# Varying a nanobody against a *Cocleimonas* phosphohistidine phosphatase

Target sequence (phosphohistidine phosphatase, possibly a single domain): MKTIYLARHAKSSWNSNAETDFDRPLSSRGEADAKRVGEEMLNRGWLPQKAISSPAIRAKQTSKILCSELNYPIESIQWNSEIYSAYTVTLLHVLTNIDETIDSVMLLGHNPAMEDLLVHLCGFAETHQYKQSNGKLFTTANVVKINADVSWKNLMMHHADLTAMLRPKELDS

Starting nanobody (VHH) sequence: QVQLQESGGGLVQAGGSLRLSCAASGNISSDASMGWYRQAPGKEREFVAAIFLFGRTDYADSVKGRFTISRDNAKNTVYLQMNSLKPEDTAVYYCASNGYYYWGQGTQVTVSS

The predicted pose of the binder on its target:
Amino acid sequence: MKTIYLARHAKSSWNSNAETDFDRPLSSRGEADAKRVGEEMLNRGWLPQKAISSPAIRAKQTSKILCSELNYPIESIQWNSEIYSAYTVTLLHVLTNIDETIDSVMLLGHNPAMEDLLVHLCGFAETHQYKQSNGKLFTTANVVKINADVSWKNLMMHHADLTAMLRPKELDS
Amino acid sequence: QVQLQESGGGLVQAGGSLRLSCAASGNISSDASMGWYRQAPGKEREFVAAIFLFGRTDYADSVKGRFTISRDNAKNTVYLQMNSLKPEDTAVYYCASNGYYYWGQGTQVTVSS
């Protein structure tokens, strides 16, 4: 049994002094949302053995906040530049190359590729049940828990099970 | 930015066939998932069919055996072949790409009894 936590970076700022899209940071709302999501991951026992993230600043900030809340060493986060501009097949290859001794991973990246990866792994019928009332599935700071009953190297074609969707908006209840 | 344009809708008698097309343009990968949804008046939008990376397909139970999804990667176009159409297949058919991230405007399919 392999566990995958798919995470999308939190809300970024368009009013920053960043020179490039790569450098665009989180907004204050995004930072707060990431902290709340990390706290809830800890409360649920969502503790990845390995964290892999895009190095884009908004993703790096999100990953550092989540991992801080999870007591996961920041220096152990694996930064993978391919995730920043990835298509779905690239993200799948990141997962299929994980050492087989690892049983759980957090993968943090960007849409639309992260959402496409989610529907590729779990299918449209299963993911449709998690759509919000506004029609959106995988919004900023969301974390999805997925289980797959195969090795990492065999994940490419396997259907995986979506077990839960964590959203900052839903934590106020 | 991706734009999706559906075509091929129309009026058909029950038992007939239609072929829908969804042409994608813009910055889209040939490995993106693409799918069809439909919405009848006063009803929620429902899943119909999808095609994924490496040609894997998925269908709603109500259309299995009657509908076939296919993809032409050279044209960035997905097709929905609809056979043995029933009045309950009457709906606006929408194309989606990259999961639910991009949507087309929809094409009307009307199946008369």

The target site comprised helical residues, including V89, P112, E115, D116, V119, H120, F124, T127 and H128, and loop residues, including Y87, N111, G123, K131, L137, M156 and M157. The nanobody's CDR1 lay against target Y87, V89 and D116. CDR2 ran from V89 and H120 to F124 and the two methionines, while CDR3 reached from N111 to L137. Framework residues Y37 and F47 also met target F124. Numbering is sequential along each chain and follows no antibody scheme.

All structures and outcomes here were predicted by computer, and real binding may differ. Each variant carried one change to the incumbent, the best design up to that point.

## 1. Y100T

Against the incumbent, here the starting design, Y100T was predicted to bind more weakly. In CDR3, Y100 had touched target V119, F124, K131 and L137 and formed hydrogen bonds to T127 and the F124 backbone. Threonine kept the main-chain bond to target E115 and added another bond to that residue, but otherwise reached only F124. The added bond apparently could not replace the broad surface of a ring.

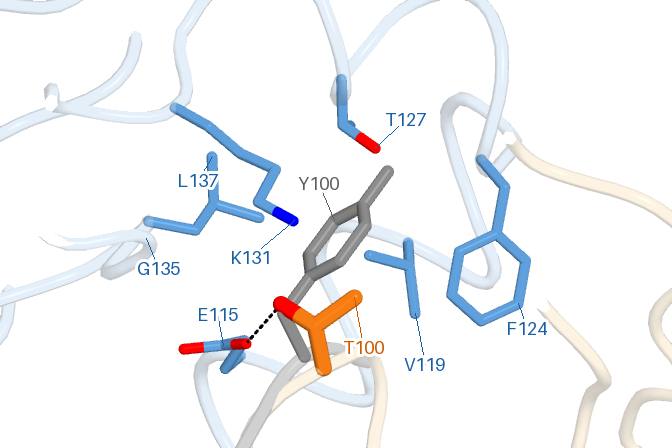
Y100T, with the old side chain in gray, the new one in orange and target residues, including E115, F124, K131 and L137, in blue. Here and below, any dashes link polar atoms that lie close in one sampled model; only those that persist from model to model count as bonds in the text.

## 2. N27D

The N27D variant was compared with the incumbent, and its predicted binding was judged about equivalent. Asparagine and aspartate at this CDR1 position both formed a hydrogen bond to target Y87. Either can accept a bond from a tyrosine hydroxyl, and the added charge brought no evident benefit. N27 was retained.

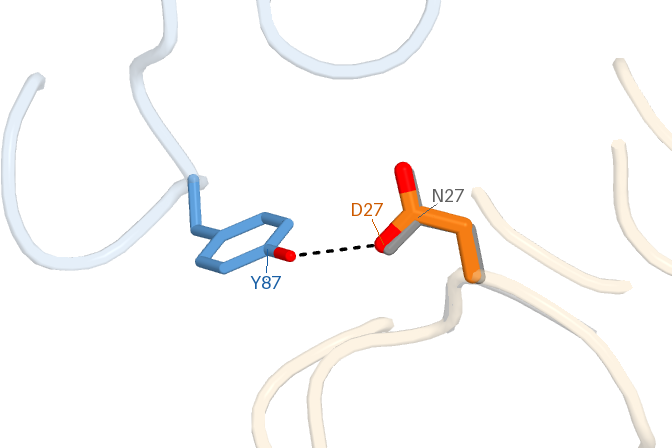
N27D beside target Y87.

## 3. G99N

In the G99N variant, predicted recognition of the target was far poorer than in the incumbent. G99 of CDR3 had only grazed target E115, D116, V119 and F124, and with asparagine the complex could not be modelled reliably. Glycine may have allowed a close approach, or a backbone shape, that a side chain would prevent.

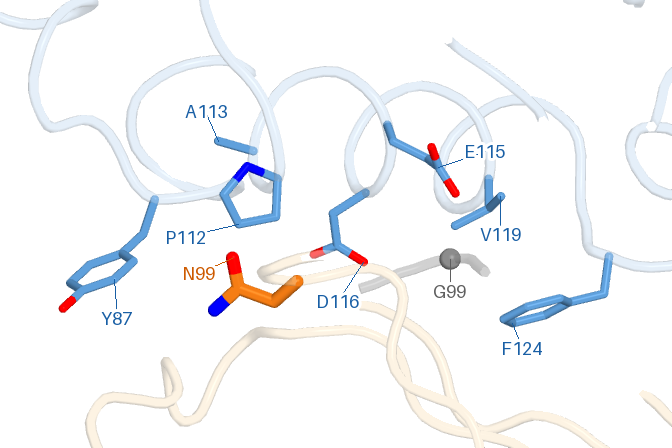
G99N, laid onto the earlier design's pose, near target E115, D116, V119 and F124.

## 4. A50S

A50S and the incumbent were roughly equivalent in predicted binding. Serine, only a little larger than alanine, preserved this CDR2 position's contact with target F124. Elsewhere, binder Y101 gained contact with target E115, while binder N27 lost its bond to target Y87 and binder L53 lost touch with target H120. With no net advantage, A50 stayed.

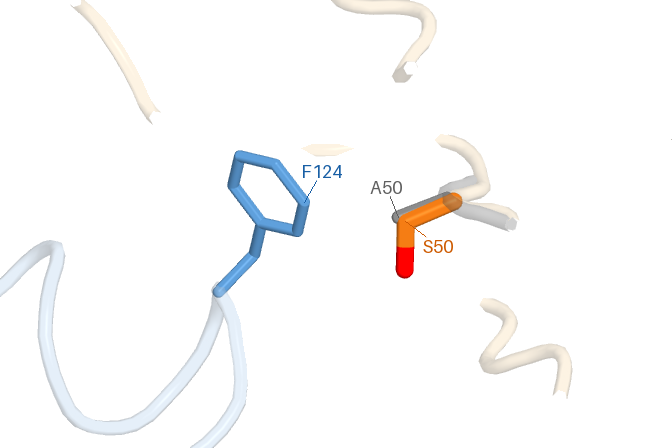
A50S beside target F124.

## 5. Y100S

When Y100S was set against the incumbent, its modelled binding was judged worse. Serine formed a hydrogen bond to target E115 but made none of tyrosine's contacts with target V119, F124, T127, K131 or L137. Like threonine, it seemed too short to fill the space among them.

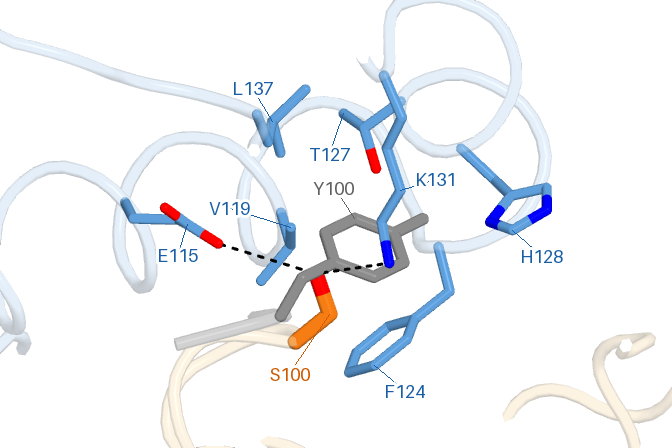
Y100S among target E115, V119, F124, T127, K131 and L137.

## 6. Y101P

With Y101P, expected recognition of the target fell far below the incumbent's. Y101 of CDR3 had rested against target N111 and P112, with a main-chain hydrogen bond to E115. The variant yielded no dependable binding geometry. Proline removes the aromatic ring, lacks an amide hydrogen and restricts the backbone, and any of these could have been responsible.

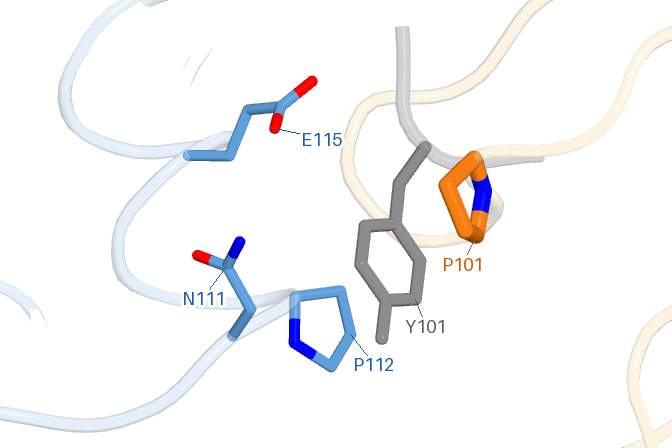
Y101P, superimposed on the earlier design's pose, near target N111, P112 and E115.

## 7. M34R

M34R was predicted to bind more strongly than the incumbent and took its place. M34 of CDR1 had made no consistent target contact, and arginine merely brushed target F124. Elsewhere, binder F52 gained contact with target G123, and binder N27 lost its bond to target Y87. These contacts did not clearly explain the gain, which may have been indirect.

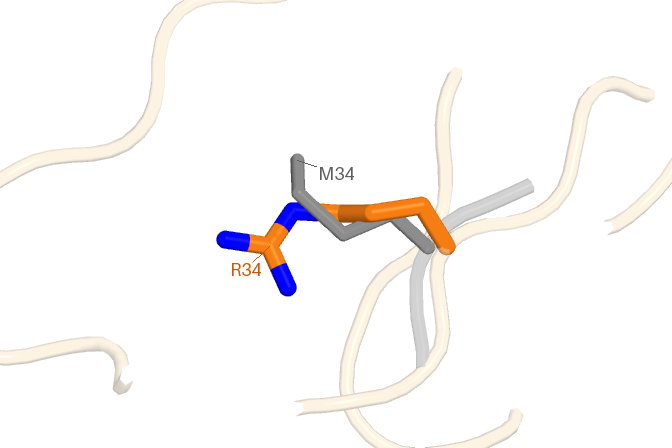
M34R, with no target residue close enough to be drawn.

## 8. Y100A

The Y100A variant was assessed against the new incumbent, and its predicted binding was judged far worse. In that incumbent, Y100 lay against target F124, T127, H128, K131 and L137, with hydrogen bonds to T127 and the backbones of F124 and H128. Alanine kept only the main-chain bond to target E115 and contact with K131.

Binder R45 and G99 gained main-chain bonds to target H128 and D116, respectively, and binder F47 reached target A125. These additions apparently fell well short of replacing the ring.

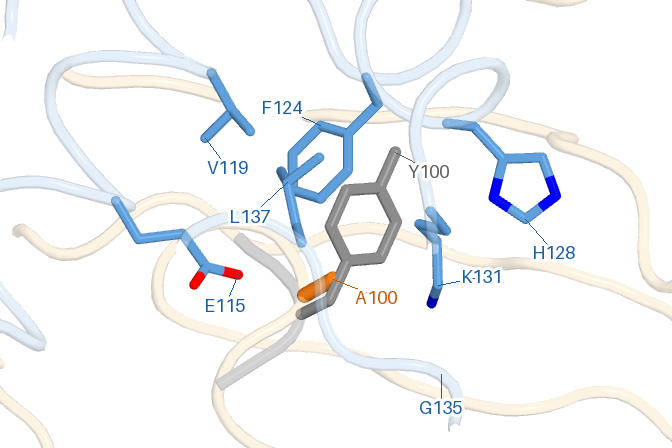
Y100A among target E115, F124, H128, K131 and L137.

## 9. D58I

In the D58I variant, computed recognition of the target was much poorer than in the incumbent. D58 of CDR2 had made only glancing contact with target G123 and F124, yet isoleucine left the complex without a trustworthy model. Such light contact did not account for the loss, although the aspartate may have supported the local structure.

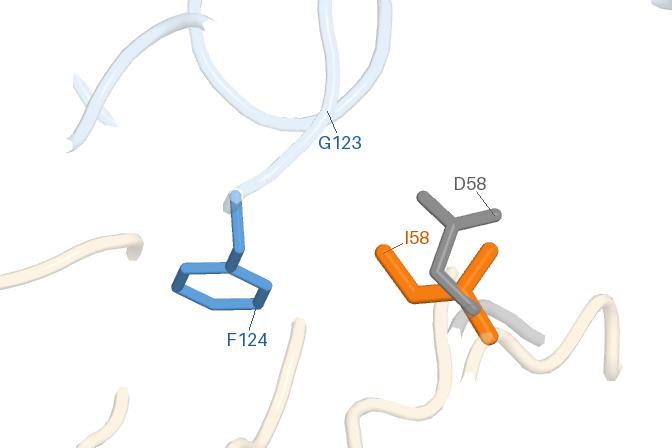
D58I near target G123 and F124.

## 10. F52D

Relative to the incumbent, F52D was predicted to bind far more weakly. The CDR2 phenylalanine had covered target V119, H120, G123 and F124, and no reliable arrangement emerged with aspartate. A short, charged side chain would cover less of this largely nonpolar patch and be costly to withdraw from water.

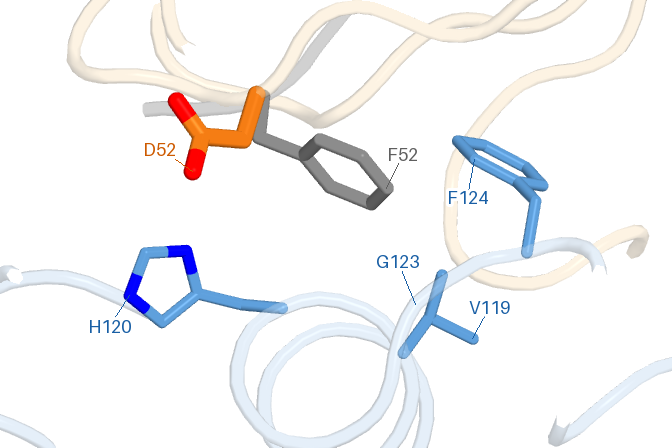
F52D facing target V119, H120, G123 and F124.

## 11. Y100F

On comparison with the incumbent, the predicted binding of Y100F was judged better, and the change was carried forward alongside M34R. Phenylalanine preserved the main-chain bond to target E115 and the contacts with F124, T127, H128, K131 and L137. It gave up tyrosine's hydrogen bonds to target T127 and the F124 and H128 backbones.

Meanwhile, binder Y37 gained hydrogen bonds to target H128 and the F124 backbone. The ring thus appeared to be the useful part of residue 100, and removing its hydroxyl may have freed polar partners for the framework tyrosine.

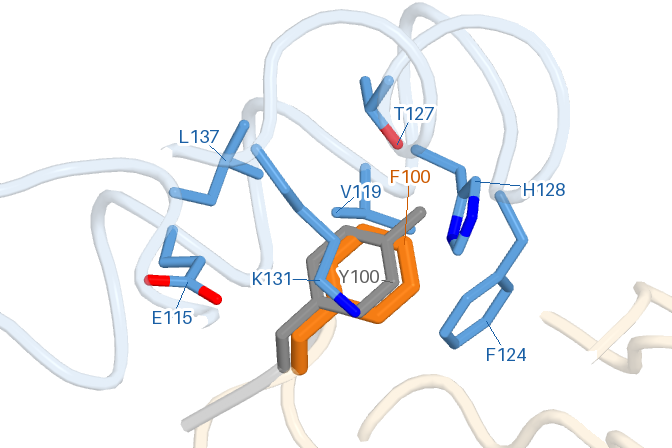
Y100F among target F124, T127, H128, K131 and L137.

## 12. G99Y

With G99Y, modelled recognition of the target was far poorer than with the incumbent. Glycine's faint contacts with target E115, D116, V119 and F124 gave way to a complex that could not be placed with confidence. Since asparagine had fared similarly, lack of room or a need for glycine's flexibility seemed plausible.

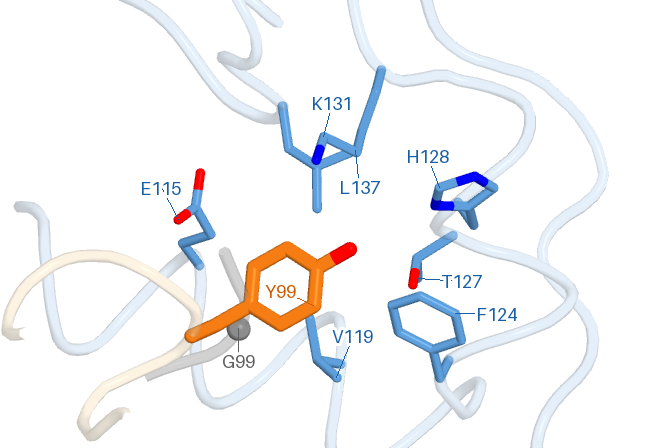
G99Y near target E115, V119, F124 and L137.

## 13. S33Y

S33Y was expected to bind much more weakly than the incumbent. S33 of CDR1 had formed hydrogen bonds to target D116 through both main chain and side chain, and had touched F124. The tyrosine variant gave no credible docked structure. Tyrosine holds its hydroxyl much farther out, so it probably could not reproduce this compact pairing with the carboxylate.

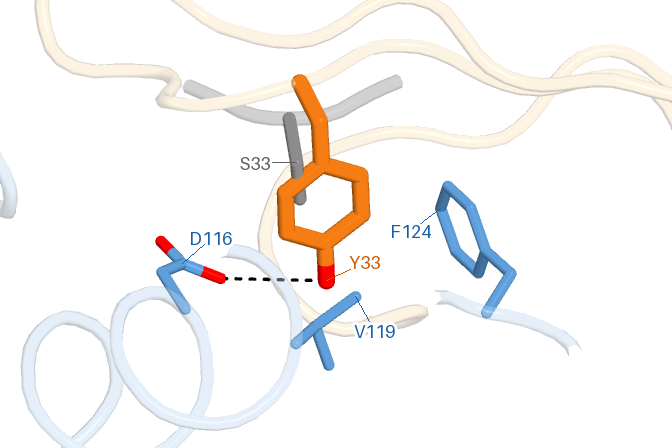
S33Y near target D116, V119 and F124.

## 14. F52Y

The F52Y variant was weighed against the incumbent, and its computed binding was judged better, so it became the incumbent, with M34R and Y100F retained. Tyrosine kept the ring's contacts with target V119, H120, G123 and F124 and added a hydrogen bond to the F124 backbone. That bond, gained with no loss of packing, was the likely source of the improvement. Whereas position 100 had done better without a hydroxyl, position 52 did better with one.

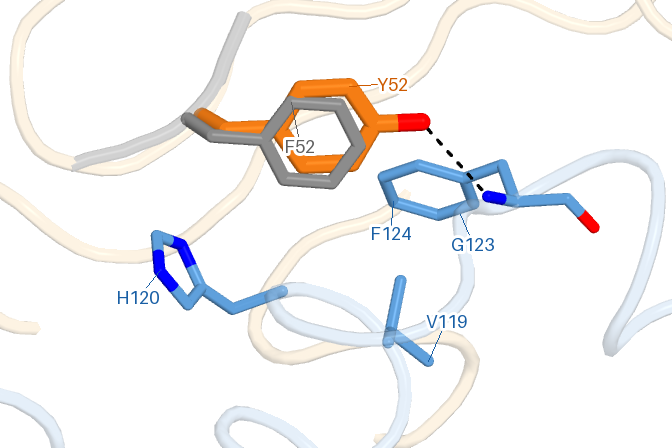
F52Y facing target V119, H120, G123 and F124.

## 15. G99L

In the G99L variant, predicted recognition of the target was far below that of the incumbent. Where glycine had skimmed target E115, D116, V119 and F124, leucine produced no reliable model of the complex. Polar, aromatic and aliphatic replacements had all fared alike, which pointed to size or backbone geometry as the constraint.

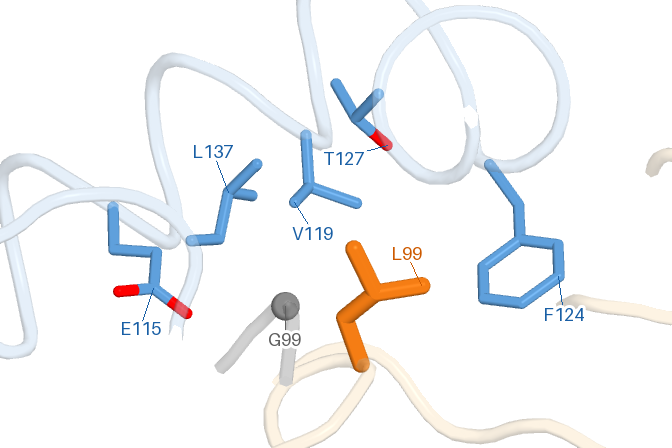
G99L near target E115, V119, F124 and L137.

## 16. Y52T

Against the incumbent, Y52T was far weaker in predicted binding. Threonine still touched target H120 and F124 but lost V119, G123 and the hydrogen bond to the F124 backbone. Binder Y37 also lost its bond to that backbone, while binder R56 gained one to the backbone of target M157. A hydroxyl seemed of little use here without a ring to position it and cover the patch.

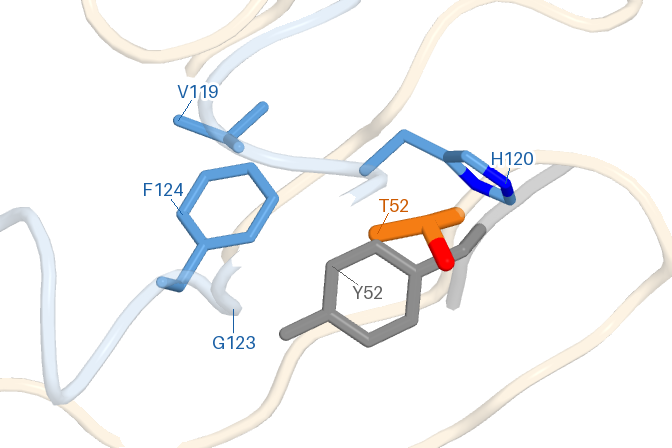
Y52T facing target V119, H120, G123 and F124.

## 17. F100S

The F100S variant was compared with the incumbent, and its expected binding was judged far worse. Serine kept the main-chain bond to target E115 and contact with K131, but lost F124, T127, H128 and L137. Binder R45 gained a main-chain bond to target H128, while binder Y37 lost its bond to the target F124 backbone. Lost ring packing was again the likely cause.

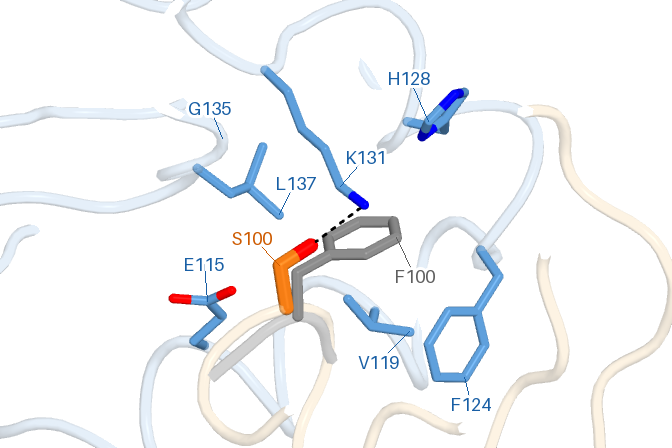
F100S among target E115, F124, H128, K131 and L137.

## 18. F100N

With F100N, predicted recognition of the target was poorer than with the incumbent. Asparagine likewise retained only target K131 and the main-chain bond to E115, and binder R45 again bonded to target H128. The small polar amide apparently could not stand in for phenylalanine. The decline was milder than for F100S, perhaps because binder Y37 kept its bond to the target F124 backbone.

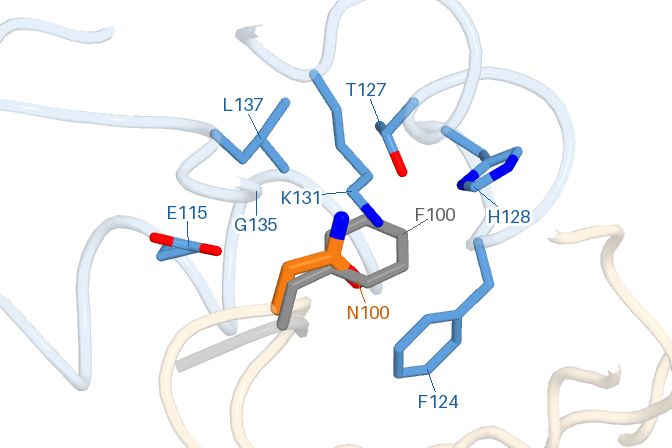
F100N among target F124, T127, H128, K131 and L137.

## The final design

The best design combined M34R, F52Y and Y100F. It was predicted to bind far better than the starting nanobody, and its interface was modelled with confidence.

Final sequence: QVQLQESGGGLVQAGGSLRLSCAASGNISSDASRGWYRQAPGKEREFVAAIYLFGRTDYADSVKGRFTISRDNAKNTVYLQMNSLKPEDTAVYYCASNGFYYWGQGTQVTVSS

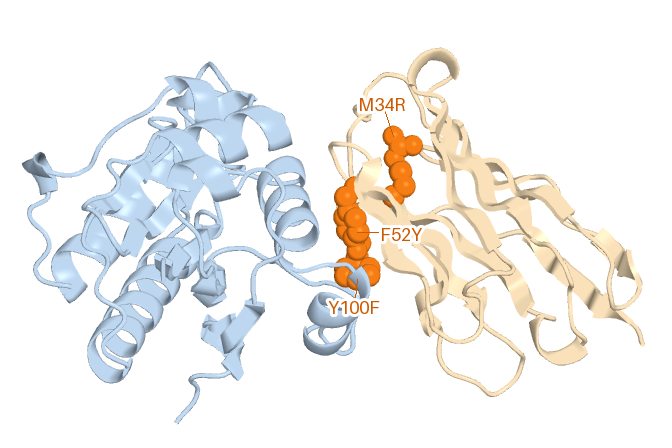
The final complex, with the target in pale blue, the binder in pale orange and the side chains that differ from the start as orange spheres.

## What the predictions favored at this site

The predictions favored a binder that surrounded target F124 with aromatic rings, supported by framework Y37 and F47. Binder position 100 did best with phenylalanine, spanning target F124, T127, H128, K131 and L137. Position 52 did best with tyrosine, which covered target V119, H120 and G123 and bonded to the F124 backbone. Smaller, nonaromatic residues were disfavored at both.

Near target E115 and D116, the models preferred the binder's compact G99 and S33, along with Y101 and the main-chain bonds from positions 100 and 101 to E115. They also favored R34 and the original D58, for reasons the contacts left unclear. Positions 27 and 50 tolerated the conservative changes tried. The changes to avoid were added bulk at 33 or 99, proline at 101, isoleucine at 58 and, at 52 or 100, loss of the ring.